Side-chain changes in a minibinder against a Laroyevirus minor tail protein

The target is the minor tail protein of an unclassified Laroyevirus, or possibly one domain of it.

Target sequence: MIRVELEVMPAARVAEDAVSASQLFPFPPRVGDALELESTGQRLTVKTATWMIPDHGDEEIYLHVRLI

Starting binder sequence: GVRRYRLKGVLLEKYDGGSADIFFLDENGNFFARIRASPRATRAQIRRALDLYRPNIAAENPELSDAEVQRLVDAYFAFVMAKLAEN

Computed backbone of the complex, before any changes:
Amino acid sequence: MIRVELEVMPAARVAEDAVSASQLFPFPPRVGDALELESTGQRLTVKTATWMIPDHGDEEIYLHVRLI
Amino acid sequence: GVRRYRLKGVLLEKYDGGSADIFFLDENGNFFARIRASPRATRAQIRRALDLYRPNIAAENPELSDAEVQRLVDAYFAFVMAKLAEN
Repeated sequence: MIRVELEVMPAARVAEDAVSASQLFPFPPRVGDALELESTGQRLTVKTATWMIPDHGDEEIYLHVRLI
Repeated sequence: GVRRYRLKGVLLEKYDGGSADIFFLDENGNFFARIRASPRATRAQIRRALDLYRPNIAAENPELSDAEVQRLVDAYFAFVMAKLAEN
């Protein structure tokens, strides 16, 4: 399982309290993939995907995904 | 300050404080994958992130065999580690 941090870009937010969520994926999302958010019903597209190597070196890497 | 290093298909940006971005670029110069490394990033963590991007790198190089893609991934890794080690 891959830890993915989802960020809804400001232009795609339906509310001020923008969706930001940590989820486990069986495969890393790729740029251009469509993701549907259960919380809002939105179908969004992966704009960027970045493998993040955290400051605290004993933590696992994770994928930061920006949705538009 | 940013120091930039290039190889075909990859751009490394090193920042003051020791963090870095590694951008993997298509033939048009748009990045299709990125690794953001903290100053404490280990060799093993960078290797793992790069290996997780191997399918993306293969998709951007459809003419390459599996062995050729692996050599390209290994060359990217060697490049990144060499440039991160420079002052």

Every structure and outcome described here is a computed prediction, and none comes from a laboratory measurement.

The first design, F31Y+S38R, likely binds on par with the starting binder, which serves as the parent sequence until a design outperforms it. Both mutations sit in loops. Binder F31 has no steady contact, and tyrosine there only grazes target T48. Arginine at 38 gives up serine's side-chain hydrogen bonds to the backbone of target I53 and P54, but keeps the main-chain bond to I53 and still rests against P54 and D55. Binder R40 also loses its contact with target D55. The serine hydroxyl appears dispensable, and neither mutation is kept.

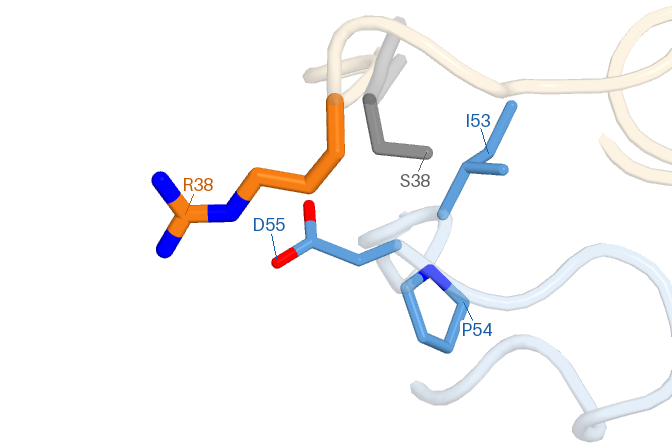
S38R is shown with target I53, P54 and D55, with the old side chain in gray, the new one in orange and target residues in blue. Each close-up shows one of several predicted models, with close polar atoms joined by dashes; only those that persist from model to model count as bonds in the text.

For the Q45E design, binding to the target probably deteriorates. Q45, in the binder's first helix, lies against target I53 and I61 and hydrogen-bonds to the backbone of target G57 and E59. With glutamate, the binder cannot be placed reliably. Glutamate has nearly the same shape as glutamine, but it lacks the amide hydrogen-bond donor and brings a negative charge toward an acidic stretch of the target. Either difference could explain the result, and Q45 stays.

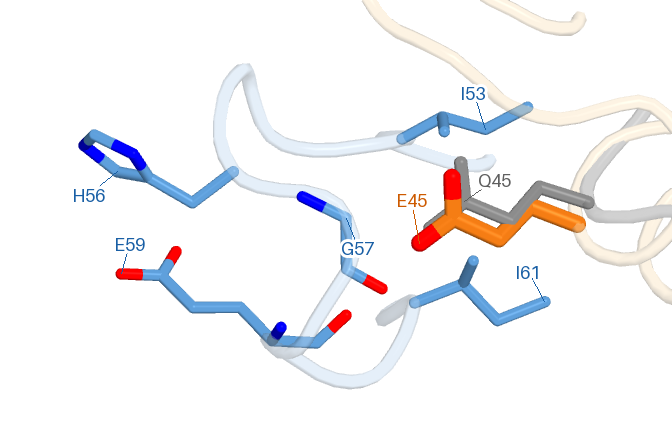
Q45E is shown with target I53, H56, G57, E59 and I61.

In predicted binding, the I35M design is essentially unchanged. Position 35 lies in the binder's fourth strand, which pairs through its backbone with the target strand carrying W51 and I53. Isoleucine and methionine both lean on target I53, suggesting that a branched or a flexible hydrophobic side chain serves equally well. The parent sequence keeps I35.

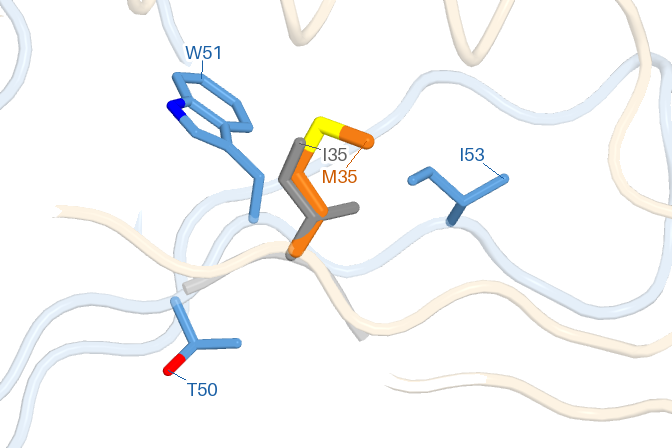
I35M is shown with target T50, W51 and I53.

With A41L+Y53F, the binder is expected to underperform the parent sequence. In the parent, loop residue A41 sits against target I53, while Y53 in the first helix touches target W51 and hydrogen-bonds to the backbone of target A49 and W51. Leucine adds bulk at the first site, and phenylalanine removes the hydroxyl at the second. No dependable bound arrangement emerges, and this design alone cannot assign the loss to either mutation. Both are dropped.

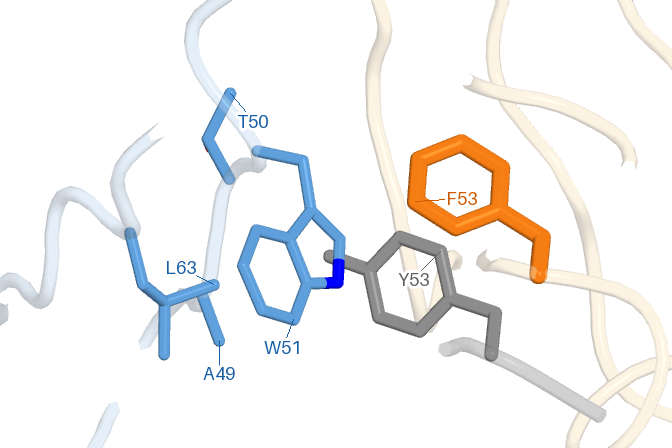
Y53F is shown with target A49, T50, W51 and L63.

L52I likely makes a poorer binder than the parent sequence. L52 extends from the first helix onto target W51, whereas the isoleucine design has no clearly defined position on the target. The two side chains are the same size, but isoleucine branches next to the backbone, which is less favorable in a helix and may fit the tryptophan ring less well. L52 is retained.

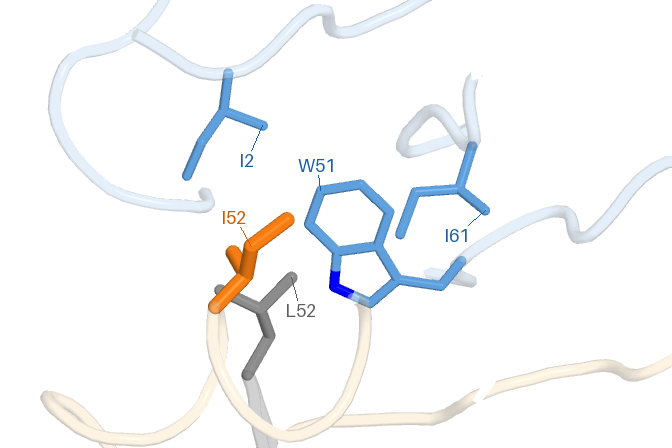
L52I is shown with target I2, W51 and I61.

For the R34S design, binding probably improves by a large margin. In the pairing strand, R34 lies against target T50, hydrogen-bonds to it, and makes a main-chain bond with target W51. Serine loses the packing but preserves those hydrogen bonds, and the backbone pairing now extends to target A49. One reading is that removing the long, positively charged side chain lets the strands close together over a greater length. R34S joins the parent sequence.

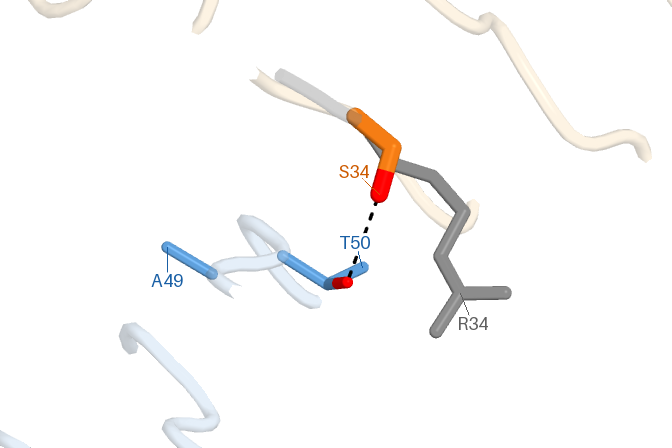
R34S is shown with target A49 and T50.

Predicted binding is impaired in the N56A design. N56, further along the first helix, only brushes target R30, and alanine does the same. These contacts do not explain the decline. The parent sequence keeps N56.

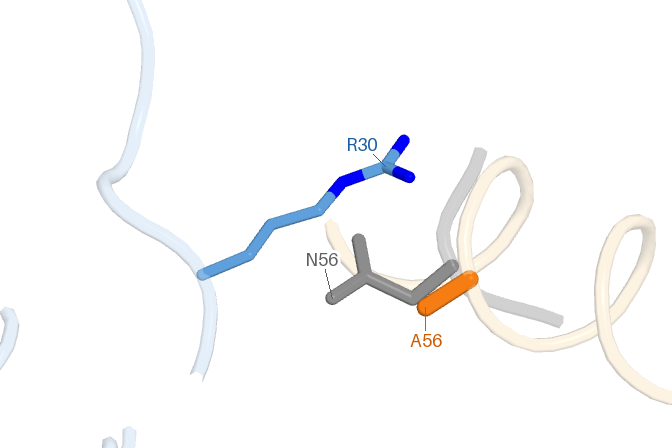
N56A is shown with target R30.

A binder carrying R48F is expected to fall far short of the parent sequence. From the first helix, R48 forms a salt bridge with target E60 and lies against target I61. Arginine suits such a site because it combines a charged tip with a hydrocarbon stem. Phenylalanine offers hydrophobic surface but no charge, and with it the complex is no longer predicted with confidence. The lost salt bridge and the rigid ring are both plausible causes, and R48 stays.

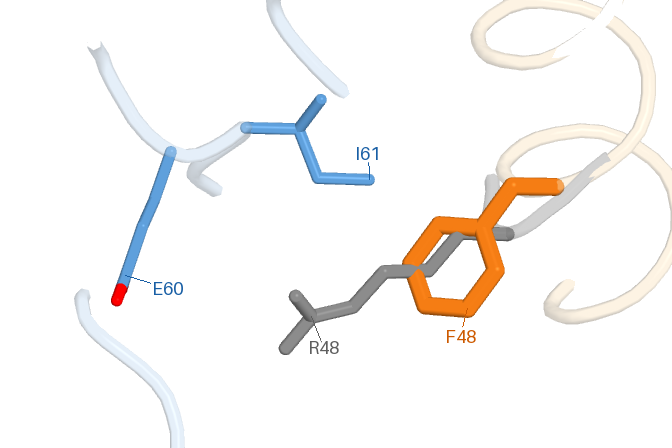
R48F is shown with target E60 and I61.

Y53A likely makes a far better binder than the parent sequence. Alanine gives up tyrosine's hydrogen bonds to the backbone of target A49 and W51 and hardly reaches the W51 side chain, but the surrounding interface shifts. Binder F32 gains a main-chain bond with target V31, binder I35 meets target W51, and binder A49 meets target I53. In exchange, binder S38 loses its side-chain bond to target I53 and its packing against P54, and binder Q45 leaves target I61. The bulky ring may have been preventing a better overall fit, despite its own favorable-looking contacts. The parent sequence becomes R34S+Y53A.

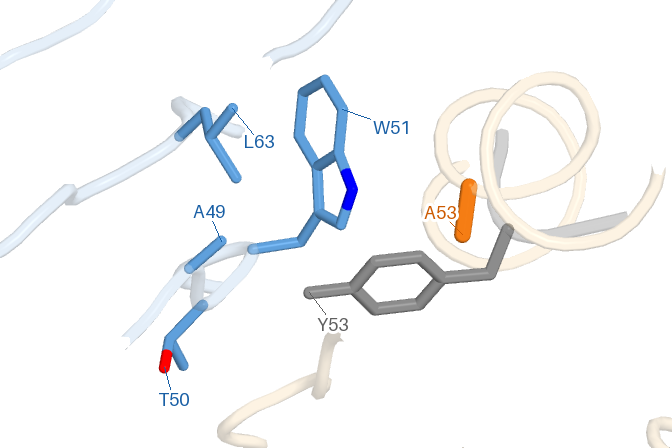
Y53A is shown with target A49, T50, W51 and L63.

For the S34E design, binding probably persists unchanged. Glutamate keeps the backbone pairing with target A49 and W51 and the hydrogen bond to T50, and adds packing against T50. Elsewhere, binder R40 loses a salt bridge with target D55. Since a fairly long side chain does as well as serine, the drawback of arginine here may be its positive charge or its still greater reach. S34 remains.

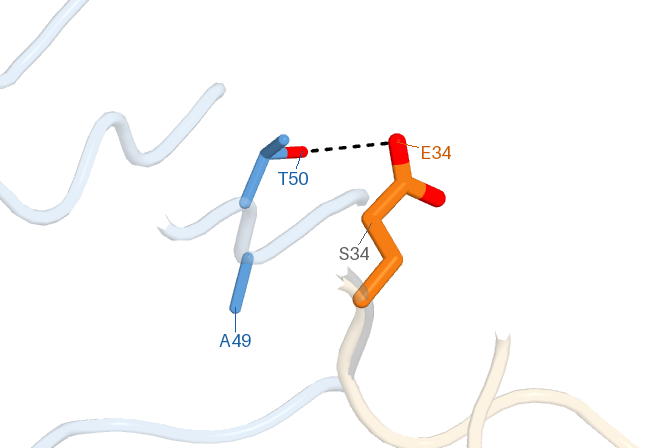
S34E is shown with target A49 and T50.

In modelled binding, the N56F design is about the same as its parent. In the current parent sequence, N56 touches target P28 and hydrogen-bonds to its backbone. Phenylalanine trades that bond for a broader contact across target P28, R30 and W51. Meanwhile, binder F32 loses its bond to target V31, binder I35 leaves target W51, and binder A49 leaves target I61. The gains and losses may cancel, and the mutation is not kept.

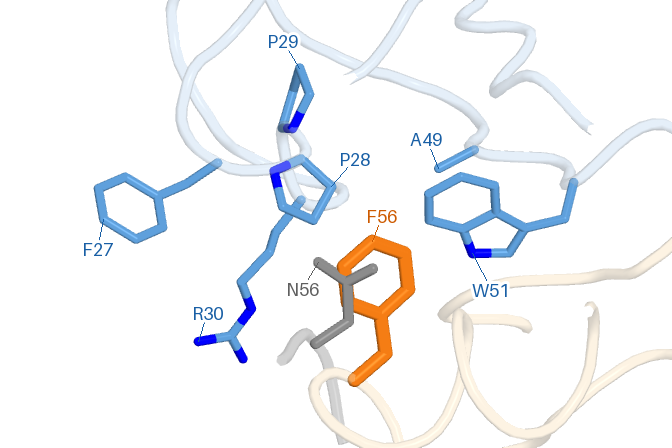
N56F is shown with target F27, P28, P29, R30, A49 and W51.

With N56E, the binder is expected to track the parent sequence closely. Glutamate exchanges asparagine's contacts with target P28 for packing against target R30 and a hydrogen bond to target W51. Binder F32, I35 and A49 lose the same contacts as in the phenylalanine design. Very different side chains thus find partners here without an apparent net benefit, and N56 stays.

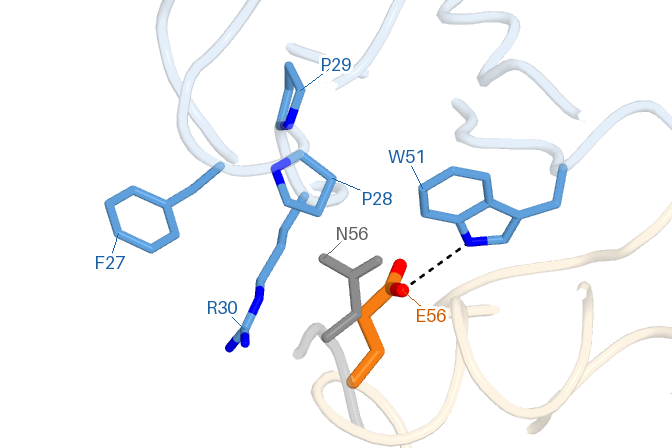
N56E is shown with target F27, P28, P29, R30 and W51.

S38A likely leaves the binder on par with the parent sequence. In this loop, serine hydrogen-bonds to target D55 and to the backbone of target P54. Alanine cannot make those bonds, but it sits against both residues and preserves the main-chain bond with target I53. As with arginine earlier, the backbone at 38 seems to matter more than the side chain. The parent sequence is unchanged.

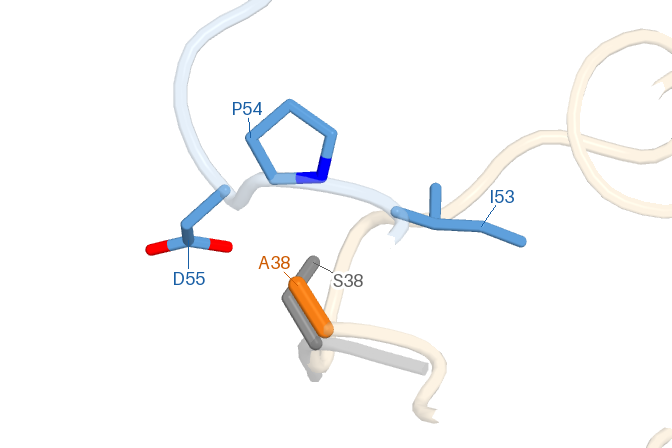
S38A is shown with target I53, P54 and D55.

For the A53Q design, binding probably holds steady. Glutamine restores packing against target W51, which alanine scarcely reaches. Binder F32 gains contact with target R30, and binder Q45 touches target G57 and bonds to its backbone. Against this, binder A49 loses target I53 and I61, and binder L52 loses target I61. Position 53 evidently need not be tiny, so tyrosine's disadvantage may lie in its rigid ring. A53 is retained.

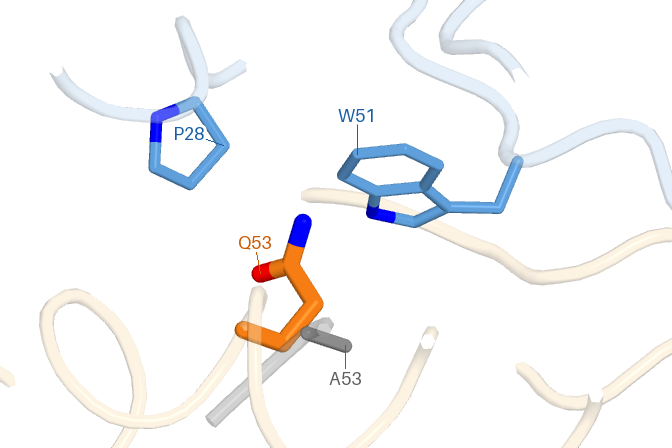
A53Q is shown with target P28 and W51.

Computed binding is much the same for the F32I design. F32, in the fourth strand, makes a main-chain bond with target V31, while isoleucine only skims that residue. Contacts also lapse between binder I35 and target W51, binder A49 and target I61, and binder P55 and target P28. The unchanged outcome suggests that none of these is essential. F32 stays.

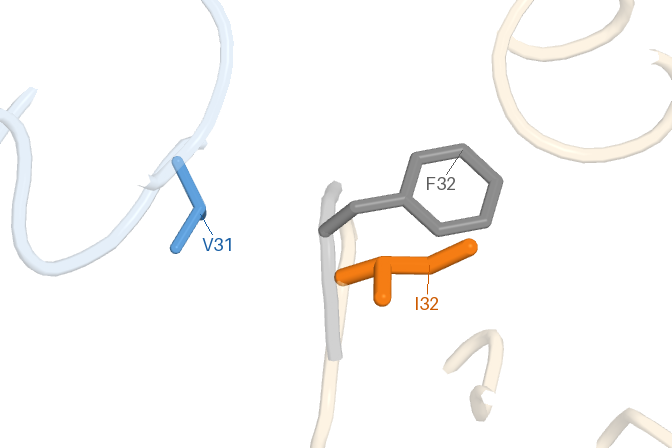
F32I is shown with target V31.

With F31V+N56A, the binder is expected to outbind the parent sequence. At binder loop position 31, phenylalanine and valine alike make only glancing contact with target V31. Alanine at 56 gives up the contacts with target P28 and just brushes target R30. Binder S38 regains its side-chain bond to the backbone of target I53, while binder F32, I35 and A49 lose their contacts with target V31, W51 and I61, respectively.

These shifts do not clearly explain the gain. N56A alone is unfavorable in the earlier parent that still carries Y53, and F31V is never tested alone, so the credit belongs to the pair in this background. The parent sequence becomes F31V+R34S+Y53A+N56A.

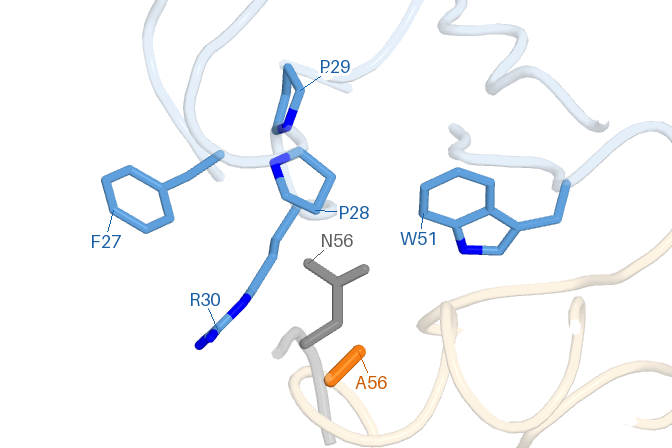
N56A is shown with target F27, P28, P29, R30 and W51.

P39R likely gives a binder comparable to the parent sequence. At this loop position, proline and arginine both lie at the fringe of target D55. Although the new side chain is positive and the aspartate negative, no salt bridge appears between them, a reminder that nearby opposite charges do not always pair. The mutation is not carried forward.

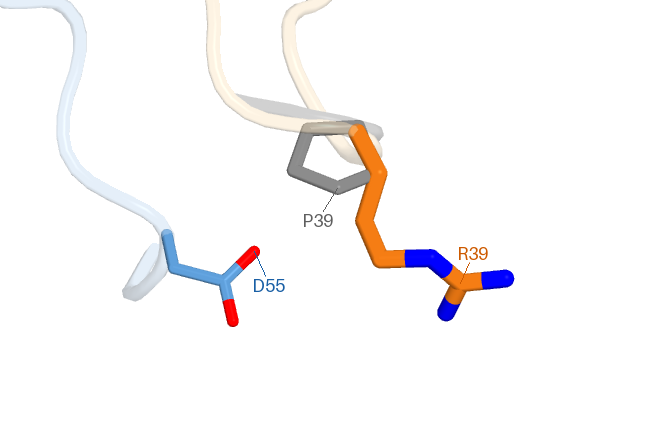
P39R is shown with target D55.

For the A41L design, binding probably deteriorates sharply. The methyl group of loop residue A41 nestles against target I53. Leucine, though larger, hardly touches that residue, and binder S38 loses both its main-chain and side-chain bonds to the I53 backbone. The likely explanation is that leucine does not fit and displaces the loop. This suggests that A41L contributes to the earlier A41L+Y53F result, although the effect of Y53F alone remains unknown. A41 stays.

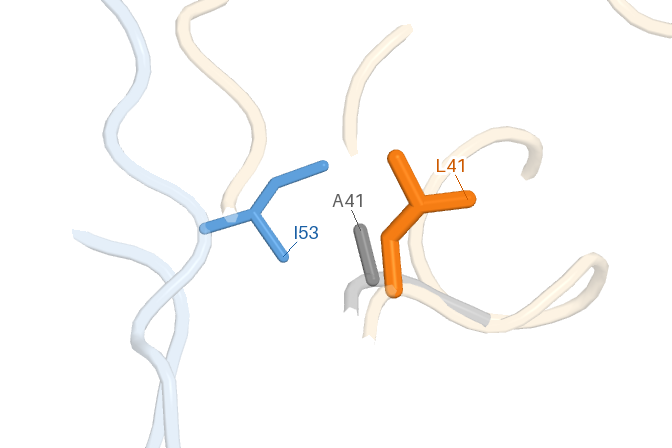
A41L is shown with target I53.

In predicted binding, the F32V design is unchanged. In this parent, F32 makes only marginal contact with target V31, and valine behaves the same way. Together with the isoleucine result, this suggests that the aromatic ring adds little at this strand position. The parent sequence keeps F32.

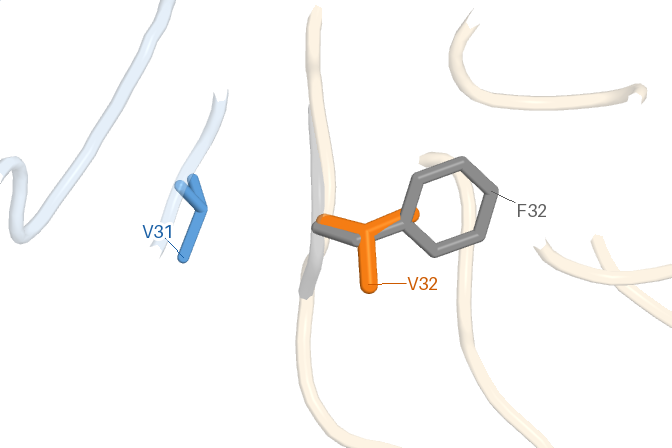
F32V is shown with target V31.

The best design overall is F31V+R34S+Y53A+N56A. It is predicted to bind far better than the starting sequence, and its interface is modelled with confidence.

Best binder sequence: GVRRYRLKGVLLEKYDGGSADIFFLDENGNVFASIRASPRATRAQIRRALDLARPAIAAENPELSDAEVQRLVDAYFAFVMAKLAEN

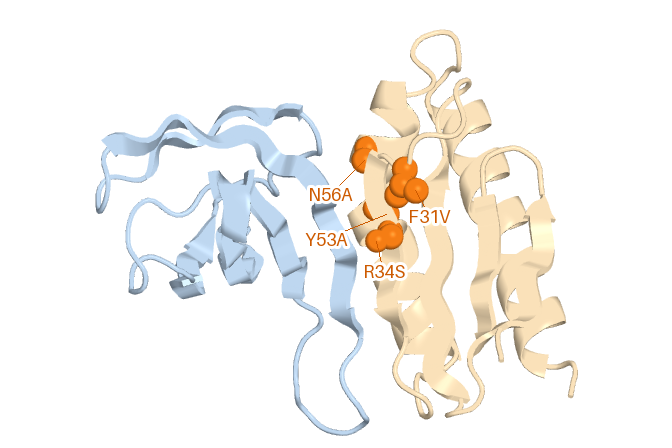
The whole complex is shown with the target in pale blue, the best binder in pale orange and the side chains that differ from the start as orange spheres.

Against this target, the predictions favor a binder that pairs its backbone with the target strand from A49 to I53 and covers the hydrophobic side chains of target W51, I53 and I61. Binder positions 34, 36 and 38 carry the pairing, with R36 also resting on target M52. Serine or glutamate is preferred to arginine at 34, isoleucine or methionine suits 35, and 38 accepts several side chains that preserve its main-chain bond. In the loop, binder R40 forms a salt bridge with target D55, though it appears expendable, while position 41 favors a small side chain against target I53.

Along the binder's helix, the predictions favor neutral glutamine at 45, arginine at 48 near target E60 and I61, and leucine at 52 against target W51 and I61, with binder A49 adding cover for target I53. Position 53 does best with alanine or flexible glutamine. Binder positions 32 and 39 tolerate the changes tried, and valine at 31 with alanine at 56 is favored as a pair. The choices predicted to weaken binding, and so best avoided, are arginine at 34, leucine at 41, glutamate at 45, phenylalanine at 48, isoleucine at 52 and tyrosine at 53.